Student: The target is 50S ribosomal protein L17 from the Parcubacteria group: MRHQSNKKILSLRYDQRRSLLKSLAQSLILHEKLTTTETKAKTIKPIVEKMITRAKKQDISAIRLLRRSLSEVAVKKLMKLAQRYALRPGGYLHLVKLPSRLQDAAPQALITFTE

The starting antibody Fv is: VH: QVQLQESGPGLVAPSQSLSITCTVSGFSLTRYANNWVRQPPGKGLEWLGMIDVRGITAYNSALKSRLSISKDNSKSQVFLKMNSLHTDDTARYYCARDDTNAMAYWGQGTTVTVSS VL: DIVLTQSPASLSASVGETVTITCRASGNTKKGGAWYQQKQGKSPQLLVYYAPLLEDGVPSRFSGSGSGTQYSLKINSLQPDDFGSYYCQHRSSLATFGGGTKLEIK

In silico complex, binder last:
């Protein structure tokens, strides 16, 4: 019943999901912290950590690759942030679970750049 | 606020040694490399060398035999020493913080005159 | 060591013109080029780095480009405040400045 509908919905969900993930990644990079649902935080953490690993190369190829996914402002910020982690092999982001509101609210999390 | 300030001797005789101190604030020398750059009067910029976060140095090849760069992370100070001064070493000496392989923050510089 | 050849050494232009300054390195670099402006009596100021990235607070009429051994700084619609000296910089394990370009009012 929904195979063709699901493919169209999946395509729209894929595009909307990509746009959401790009927006979350840029917000985290630009503000150095992000409060969002636990599910979104867990999804974005490995994505942004991979971006940090790419940025640690500190070269033109890293900038070009990151510009495919991030705005120029976000890439500039990320290149500076990655310099903080030049000697650190991993663990650039810290995720802290936050209390939910009383009833049925989606669990929240705070994600930050490690000091 | 990120600040760098050079302090040097002003006037130095030929054949003697130059010592300049760069005092930094608003950041840690454990997180940023530091560069030394000089500019003779009316001339261009000349990179002298750098010290990275781990204390590893690199020097301009033409001047390497006369240069020594060191730092004290706890005092937020970077040091430049140049031996066997010539009158051609008369210049304004800058320290600069290395950000993403470029020098985004500079001190005001200190003028050193090498003269008898 | 990498040698940087910066050209022109001197350039005269009028307010409102567009100018391009070039820098050629004797060897490849992965770190891109950086460009600095220096006004008389002042410390250098970073304009662009990694070739195309504009330093915060620098007007968008400045732009950098290039890769490998060749880098350019373009200044669109020159303003009176843009006259002064410009230096390219290459970075590898060592850093090197170009010889400079003096940009003067025609």
């Amino acid at each position: 019943m929904r195979h063709q509908s699901n493919k169209k919905i999946l395509s729209l969900r894929y595009d909307q999901r990509r746009s959401l993930l790009k927006s979350l990644a840029q917000s985290l990079i630009l503000h150095e912290k992000l409060t969002t649902t636990e599910t979104k935080a867990k999804t974005i953490k490995p994505i942004v950590e991979k971006m940090i690993t790419r940025a640690k190369k500190q070269d033109i190829s890293a900038i070009r690759l990151l510009r495919r996914s991030l705005s120029e402002v976000a890439v500039k910020k990320l290149m500076k942030l990655a310099q903080r982690y030049a000697l650190r092999p991993g663990g650039y982001l810290h995720l802290v679970k936050l209390p939910s509101r009383l009833q049925d609210a989606a669990p929240q999390a705070l994600i930050t750049f490690t000091e | 606020q990120v600040q760098l300030q050079e302090s040097g001797p002003g006037l130095v005789a030929p054949s003697q040694s130059l010592s300049i101190t760069c005092t930094v604030s608003g950041f840690s020398l454990t997180r940023y490399a530091n560069n030394w750059v000089r500019q003779p009067p009316g001339k261009g910029l000349e990179w002298l060398g750098m010290i990275d976060v781990r204390g590893i140095t690199a020097y301009n090849s033409a001047l390497k035999s006369r240069l020594s760069i060191s730092k004290d992370n706890s005092k937020s100070q970077v040091f430049l020493k140049m031996n066997s001064l010539h009158t051609d070493d008369t210049a304004r000496y800058y320290c600069a913080r290395d950000d993403t392989n470029a020098m985004a923050y500079w001190g005001q510089g200190t003028t050193v005159t090498v003269s008898s | 060591d990498i040698v940087l050849t910066q050209s022109p050494a001197s350039l005269s232009a009028s307010v409102g013109e567009t100018v391009t300054i070039t820098c050629r390195a004797s060897g490849n670099t992965k770190k891109g080029g950086a460009w600095y402006q220096q006004k008389q009596g002042k410390s250098p100021q970073l304009l662009v780095y990694y070739a195309p990235l504009l330093e915060d607070g620098v007007p968008s009429r400045f732009s950098g480009s290039g890769s490998g051994t060749q880098y350019s700084l373009k200044i669109n619609s020159l303003q009176p405040d843009d006259f002064g000296s410009y230096y390219c910089q290459h970075r590898s394990s060592l850093a090197t400045f170009g010889g400079g370009t003096k940009l003067e009012i025609k």

Tutor: The structures are computed rather than measured, so every effect on binding is a prediction.

Student: Numbering each chain sequentially, light-chain Leu54 in CDR-L2 hydrogen-bonds through its backbone to target Lys76. Could Leu54→Tyr weaken the interaction?

Tutor: Yes, it likely does, so the starting design remains the baseline. The variant has no reliable modelled pose. Tyrosine keeps the same backbone groups, but its ring may disturb the loop that positions them.

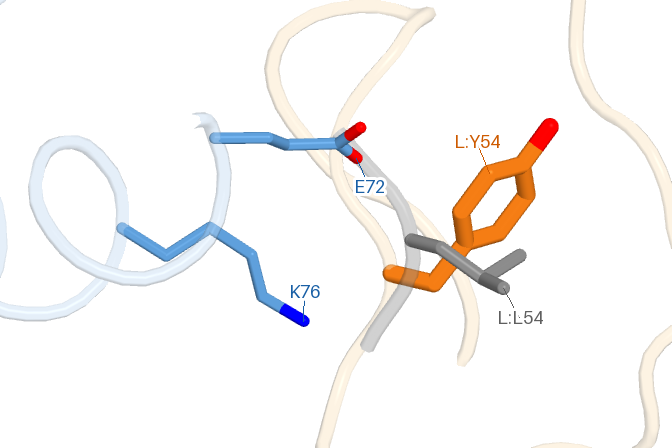
Light-chain Leu54→Tyr near target Glu72 and Lys76, with the old side chain gray, the new one orange and target residues blue. The close-ups each come from a single predicted structure, whose polar contacts are dashed; only those that persist from model to model count as bonds in the text.

Student: Heavy-chain Tyr32 in CDR-H1 only grazes target Gln83. Would the Tyr32→Trp variant bind less well than the baseline?

Tutor: No, it is predicted to bind about as well, and tyrosine stays. Tryptophan rests against Gln83, and heavy-chain Asp98 gains a backbone hydrogen bond to that residue, but these additions bring no clear benefit.

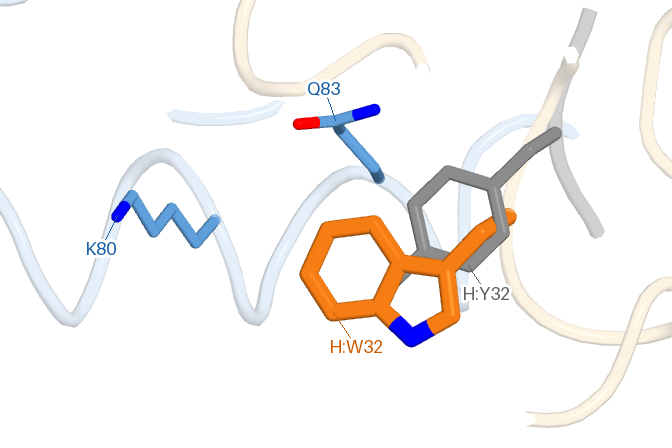
Heavy-chain Tyr32→Trp beside target Lys80 and Gln83.

Student: Light-chain Tyr50 in CDR-L2 hydrogen-bonds to the side chain and backbone of target Gln58, and lies against Gln58, Asp59, Ile63 and Met79. After Tyr50→Val, how well does the antibody bind?

Tutor: Probably about as well as before, so the baseline is unchanged. Valine gives up the Gln58 contacts but keeps the others, and light-chain Lys30 loses its backbone hydrogen bond to target Ile60. New contacts may compensate: heavy-chain Arg31 and Thr100 meet target Glu115 and Gln58 respectively, and light-chain Tyr49 meets target Lys80.

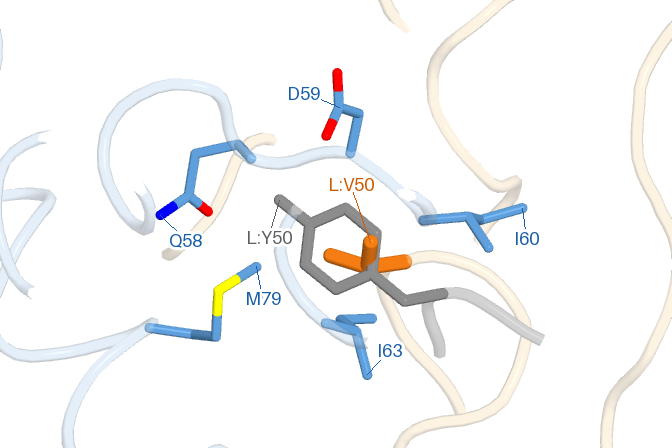
Light-chain Tyr50→Val among target Gln58, Asp59, Ile60, Ile63 and Met79.

Student: Heavy-chain Thr100 in CDR-H3 sits against target Met79 and Lys80, and its backbone hydrogen-bonds to Gln83. Does Thr100→Glu make the antibody stick better?

Tutor: No, predicted binding is much worse, and threonine stays. No dependable pose emerges. The nearby lysine might seem to invite an acid, but a longer, charged side chain may fit poorly against the methionine.

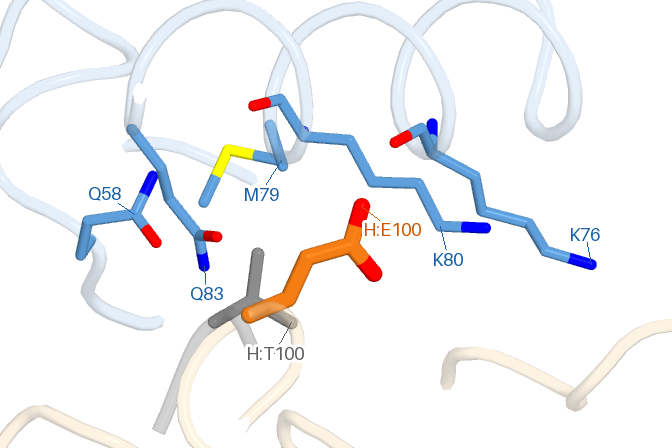
Heavy-chain Thr100→Glu near target Met79, Lys80 and Gln83.

Student: Heavy-chain Asp98, in the same loop, just brushes target Gln83. Should I expect Asp98→Glu to boost binding?

Tutor: No, expect essentially no change, so aspartate stays. Glutamate makes no lasting contact with the target. The charge is conserved, and the extra length apparently finds nothing to reach.

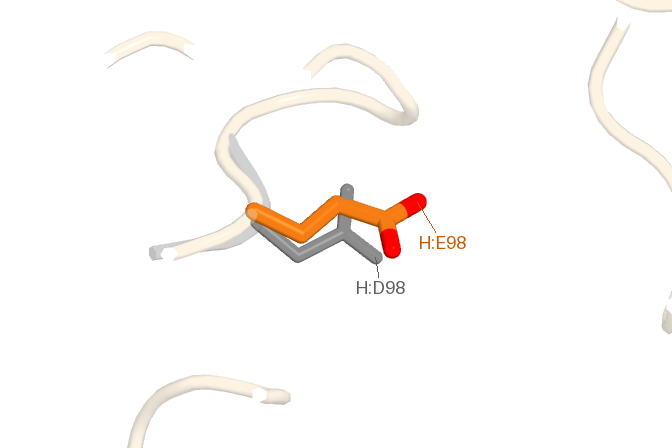
Heavy-chain Asp98→Glu, with no target residue close enough to be drawn.

Student: Light-chain Ala51 in CDR-L2 has no consistent contact with the target. Could Ala51→Ile weaken the interaction?

Tutor: Unlikely; it should strengthen it, and this variant becomes the baseline. Isoleucine reaches target Ile60, plausibly covering hydrophobic surface that alanine is too short to shield. Elsewhere, heavy-chain Tyr32 settles against target Gln83, while light-chain Leu53 loses touch with target Ile63.

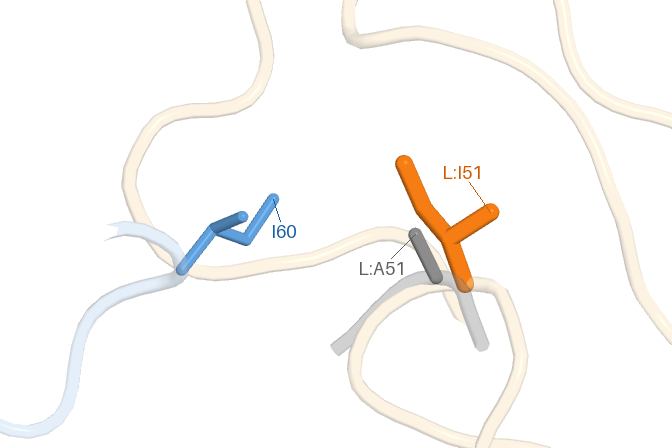
Light-chain Ala51→Ile beside target Ile60.

Student: Heavy-chain Thr100 still touches target Met79 and Lys80, with its backbone bonded to Gln83. Would the Thr100→Leu variant bind less well than the new baseline?

Tutor: Yes, far less well by prediction, and it is dropped. Its placement on the target is uncertain. Since uncharged leucine fares as poorly as glutamate, charge alone cannot be the explanation; the site may need threonine's compact shape or its hydroxyl.

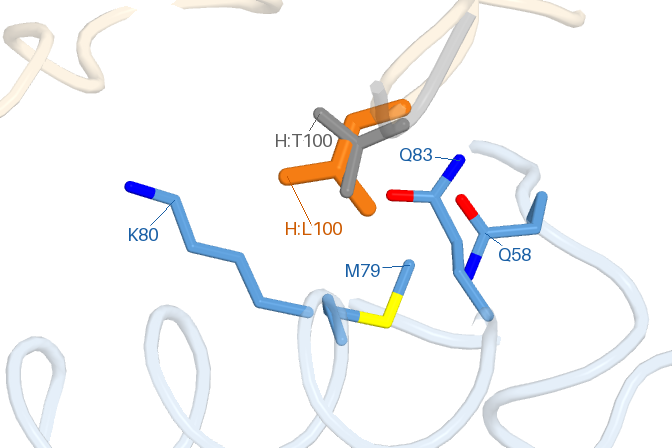
Heavy-chain Thr100→Leu near target Gln58, Met79, Lys80 and Gln83.

Student: Light-chain Tyr50 hydrogen-bonds to target Gln58 and also contacts Asp59, Ile63 and Met79. How well does the antibody bind after Tyr50→Trp?

Tutor: Probably much less well than before, so tyrosine stays. Tryptophan keeps the packing and adds Ile60, but loses the hydrogen bonds. Heavy-chain Thr100 also gains packing against target Gln58 and Gln83. Valine lacks those hydrogen bonds too and is tolerated, so the likelier problem is the bulk of the double ring.

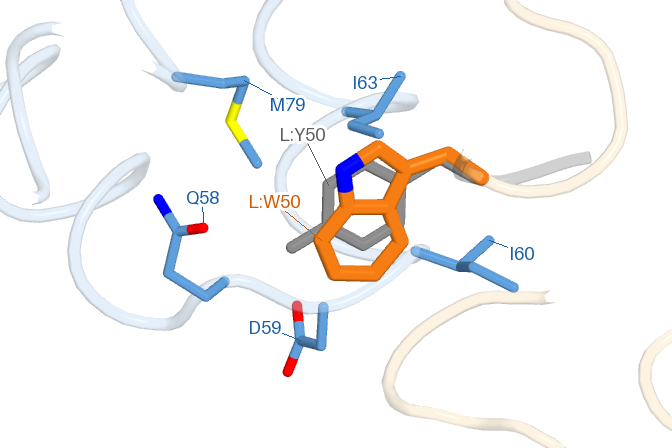
Light-chain Tyr50→Trp among target Gln58, Asp59, Ile60, Ile63 and Met79.

Student: Heavy-chain Tyr32 now rests against target Gln83. Does Tyr32→Asp improve the antibody's grip?

Tutor: No, it is predicted to make binding far worse, and it is not kept. The complex has no trustworthy pose. Given the earlier tolerance of tryptophan, an aromatic face may matter here, and a short, charged side chain cannot supply one.

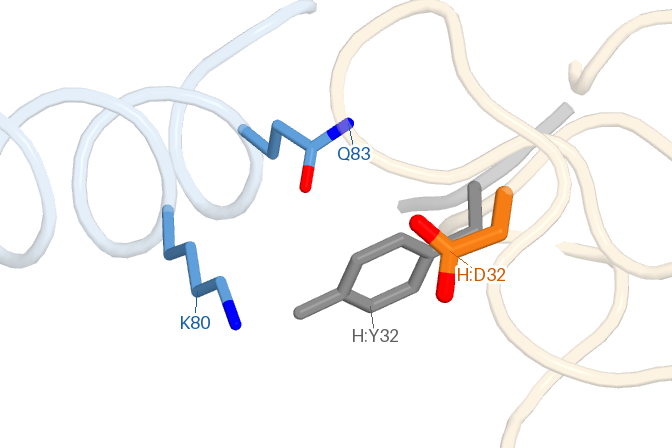
Heavy-chain Tyr32→Asp near target Lys80 and Gln83.

Student: Light-chain Asp56 in CDR-L2 forms a salt bridge with target Lys76. Should I expect a boost from Asp56→Pro?

Tutor: No, expect a steep decline, so aspartate stays. The antibody has no well-defined modelled position on the target. Proline removes the lysine's charge partner and restricts the backbone, and either effect could be responsible.

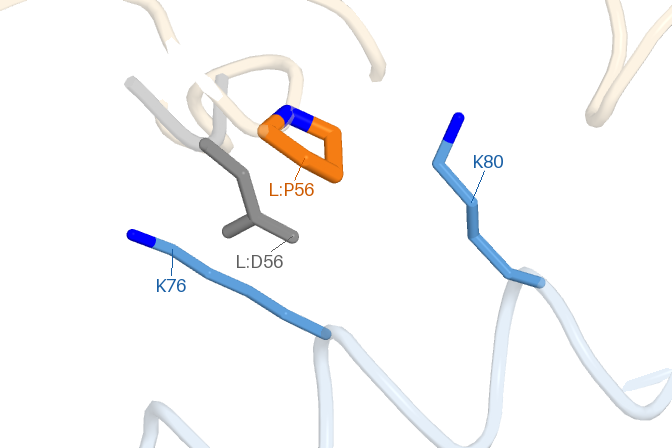
Light-chain Asp56→Pro near target Lys76 and Lys80.

Student: Heavy-chain Asn101 in CDR-H3 hydrogen-bonds to the backbone of target Gln58. Could Asn101→Pro weaken the interaction?

Tutor: Yes, it likely weakens it, and asparagine stays. Proline cannot donate that bond and makes no stable target contact. Heavy-chain Arg31, Tyr32 and Val53 lose their packing with target Arg84, Gln83 and Leu87 respectively. Meanwhile, light-chain Lys31 bonds to the Gln58 backbone and light-chain Leu53 regains target Ile63, which suggests the antibody tilts toward its light chain.

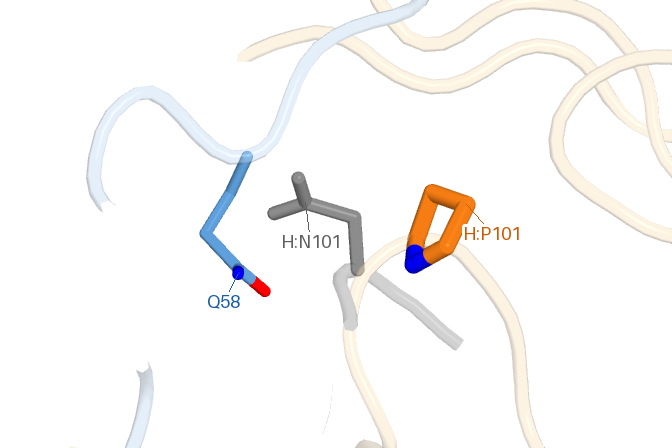
Heavy-chain Asn101→Pro beside target Gln58.

Student: Heavy-chain Asp99, also in CDR-H3, makes no regular contact with the target. Would the Asp99→Glu variant bind less well than the baseline?

Tutor: No, it is predicted to bind better, and it becomes the baseline, with light-chain Ile51 retained. Glutamate lies against target Lys80 and Gln83. No salt bridge appears, so the gain seems to come from reach. The same substitution at heavy-chain position 98 finds no such surface.

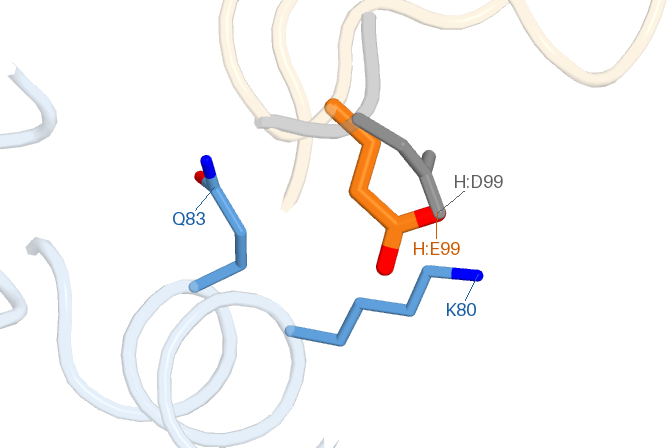
Heavy-chain Asp99→Glu beside target Lys80 and Gln83.

Student: Light-chain Leu53 in CDR-L2 touches target Glu72 and Lys76. After Leu53→Phe, how well does the antibody bind?

Tutor: Probably better than before, and phenylalanine joins the baseline. It keeps those contacts and adds target Ile63 and Val75, so the broad ring appears to cover this hydrophobic patch between helices more fully. That seemingly outweighs light-chain Tyr50 slipping off target Asp59 and light-chain Ile51 off target Ile60.

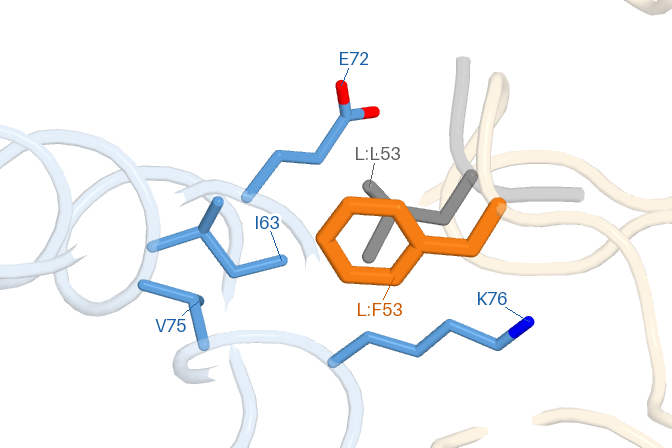
Light-chain Leu53→Phe among target Ile63, Glu72, Val75 and Lys76.

Student: Heavy-chain Val53 in CDR-H2 sits against Ala86 and Leu87 in a target loop. Does Val53→Arg make the antibody stick better?

Tutor: No, predicted binding is worse, so valine stays. Arginine touches the same residues, but heavy-chain Arg31 loses its packing against target Arg84. Added positive charge may be unwelcome on a nonpolar patch with arginines already nearby.

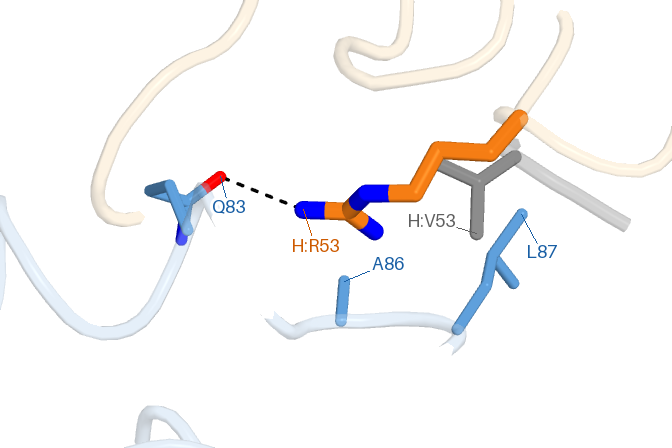
Heavy-chain Val53→Arg near target Gln83, Ala86 and Leu87.

Student: In this baseline, heavy-chain Thr100 keeps its contacts with target Met79 and Lys80 and its backbone bond to Gln83. Should I expect Thr100→Leu to boost binding here?

Tutor: No, expect a large decline again, and threonine stays. Leucine touches Met79 and Lys80, but the Gln83 bond disappears. Light-chain Tyr49 leaves Lys80, and light-chain Tyr50 loses its hydrogen bond to the target Gln58 side chain, although light-chain Asp56 gains a salt bridge with Lys80. The larger side chain may push its neighbours out of alignment.

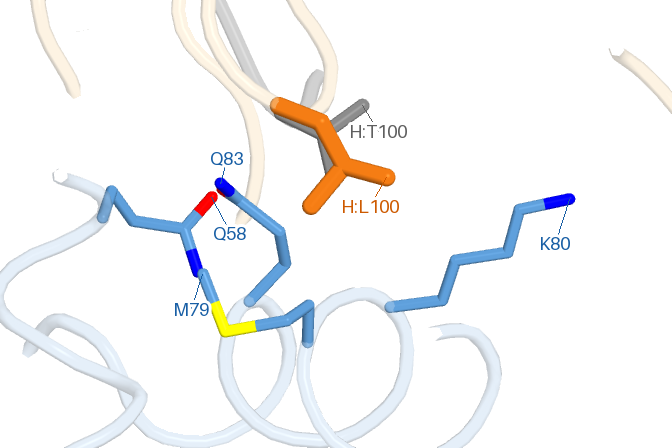
Heavy-chain Thr100→Leu among target Gln58, Met79, Lys80 and Gln83.

Student: Light-chain Pro52 in CDR-L2 makes only glancing contact with target Glu72. Could Pro52→Asp weaken the interaction?

Tutor: Unlikely; it should stay similar, and proline is retained. Aspartate forms a salt bridge with target Arg67 but also sits near the negative Glu72, so attraction and repulsion may cancel. Light-chain Tyr50 picks up contact with target Ile60 as well.

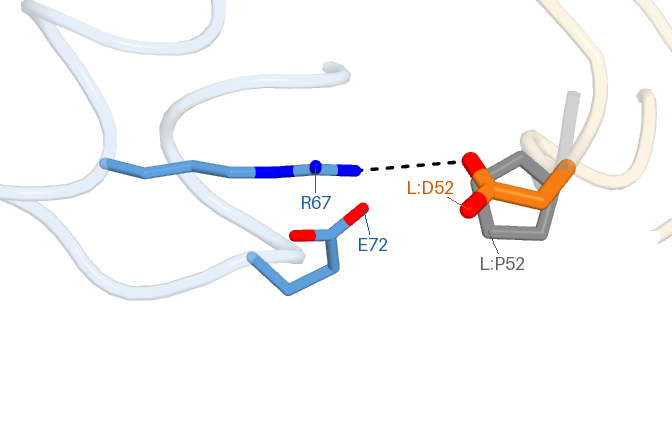
Light-chain Pro52→Asp near target Arg67 and Glu72.

Student: Heavy-chain Tyr32 still lies against target Gln83. Would the Tyr32→Trp variant bind less well than the current baseline?

Tutor: Yes, it is predicted to bind less well, so tyrosine stays. Tryptophan keeps the Gln83 contact and light-chain Tyr50 gains target Ile60, but heavy-chain Thr100 loses its backbone bond to Gln83. This substitution is neutral in the starting design; with heavy-chain Glu99 now also against Gln83, there may be less room for it.

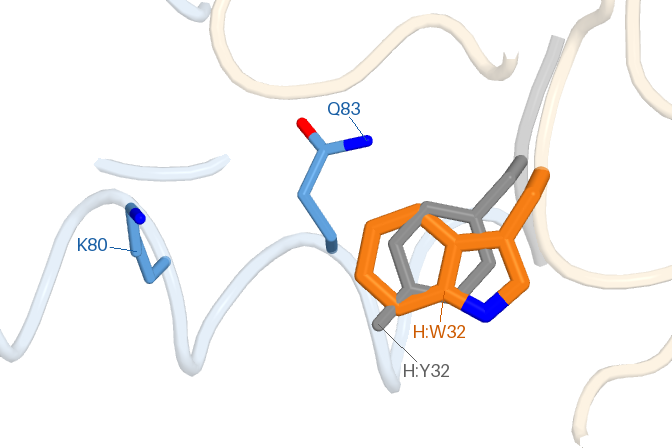
Heavy-chain Tyr32→Trp near target Lys80 and Gln83.

Student: Which design comes out best overall?

Tutor: The one combining light-chain Ala51→Ile and Leu53→Phe with heavy-chain Asp99→Glu. It is predicted to bind far better than the starting design, with a confidently modelled interface.

Its sequence is: VH: QVQLQESGPGLVAPSQSLSITCTVSGFSLTRYANNWVRQPPGKGLEWLGMIDVRGITAYNSALKSRLSISKDNSKSQVFLKMNSLHTDDTARYYCARDETNAMAYWGQGTTVTVSS VL: DIVLTQSPASLSASVGETVTITCRASGNTKKGGAWYQQKQGKSPQLLVYYIPFLEDGVPSRFSGSGSGTQYSLKINSLQPDDFGSYYCQHRSSLATFGGGTKLEIK

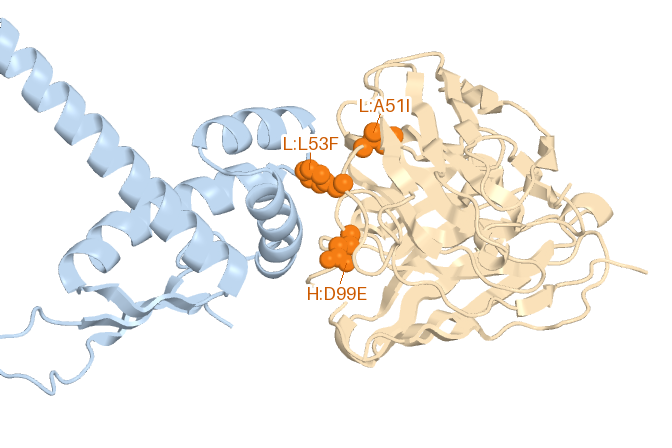
The final complex, with the target pale blue, the antibody pale orange and the side chains that differ from the start as orange spheres.

Student: What does this target want from a binder?

Tutor: The predictions favor nonpolar cover for target Ile63, Val75 and Met79, supplied by light-chain Phe53 and Tyr50; valine is tolerated at position 50 in the starting design. They also favor hydrophobic light-chain Ile51, although its contact with target Ile60 does not persist. Target Lys76 and Lys80 pair with the acidic light-chain Asp56 and Glu55 respectively, while the light-chain Leu54 backbone bonds to Lys76.

On the heavy chain, they favor compact Thr100 against target Met79 and Lys80, with its backbone bonded to Gln83. Aromatic Tyr32 and the longer acid Glu99 also meet Gln83, Asn101 donates a hydrogen bond to the target Gln58 backbone, and small, nonpolar Val53 suits target Ala86 and Leu87.

They disfavor glutamate or leucine at heavy-chain 100, aspartate at heavy-chain 32 and arginine at heavy-chain 53. The same goes for proline at heavy-chain 101 or light-chain 56, tyrosine at light-chain 54, and tryptophan at light-chain 50 or, in the improved design, heavy-chain 32. Extra size tends to help predicted binding where it reaches uncovered target surface without disturbing the hydrogen bonds around it.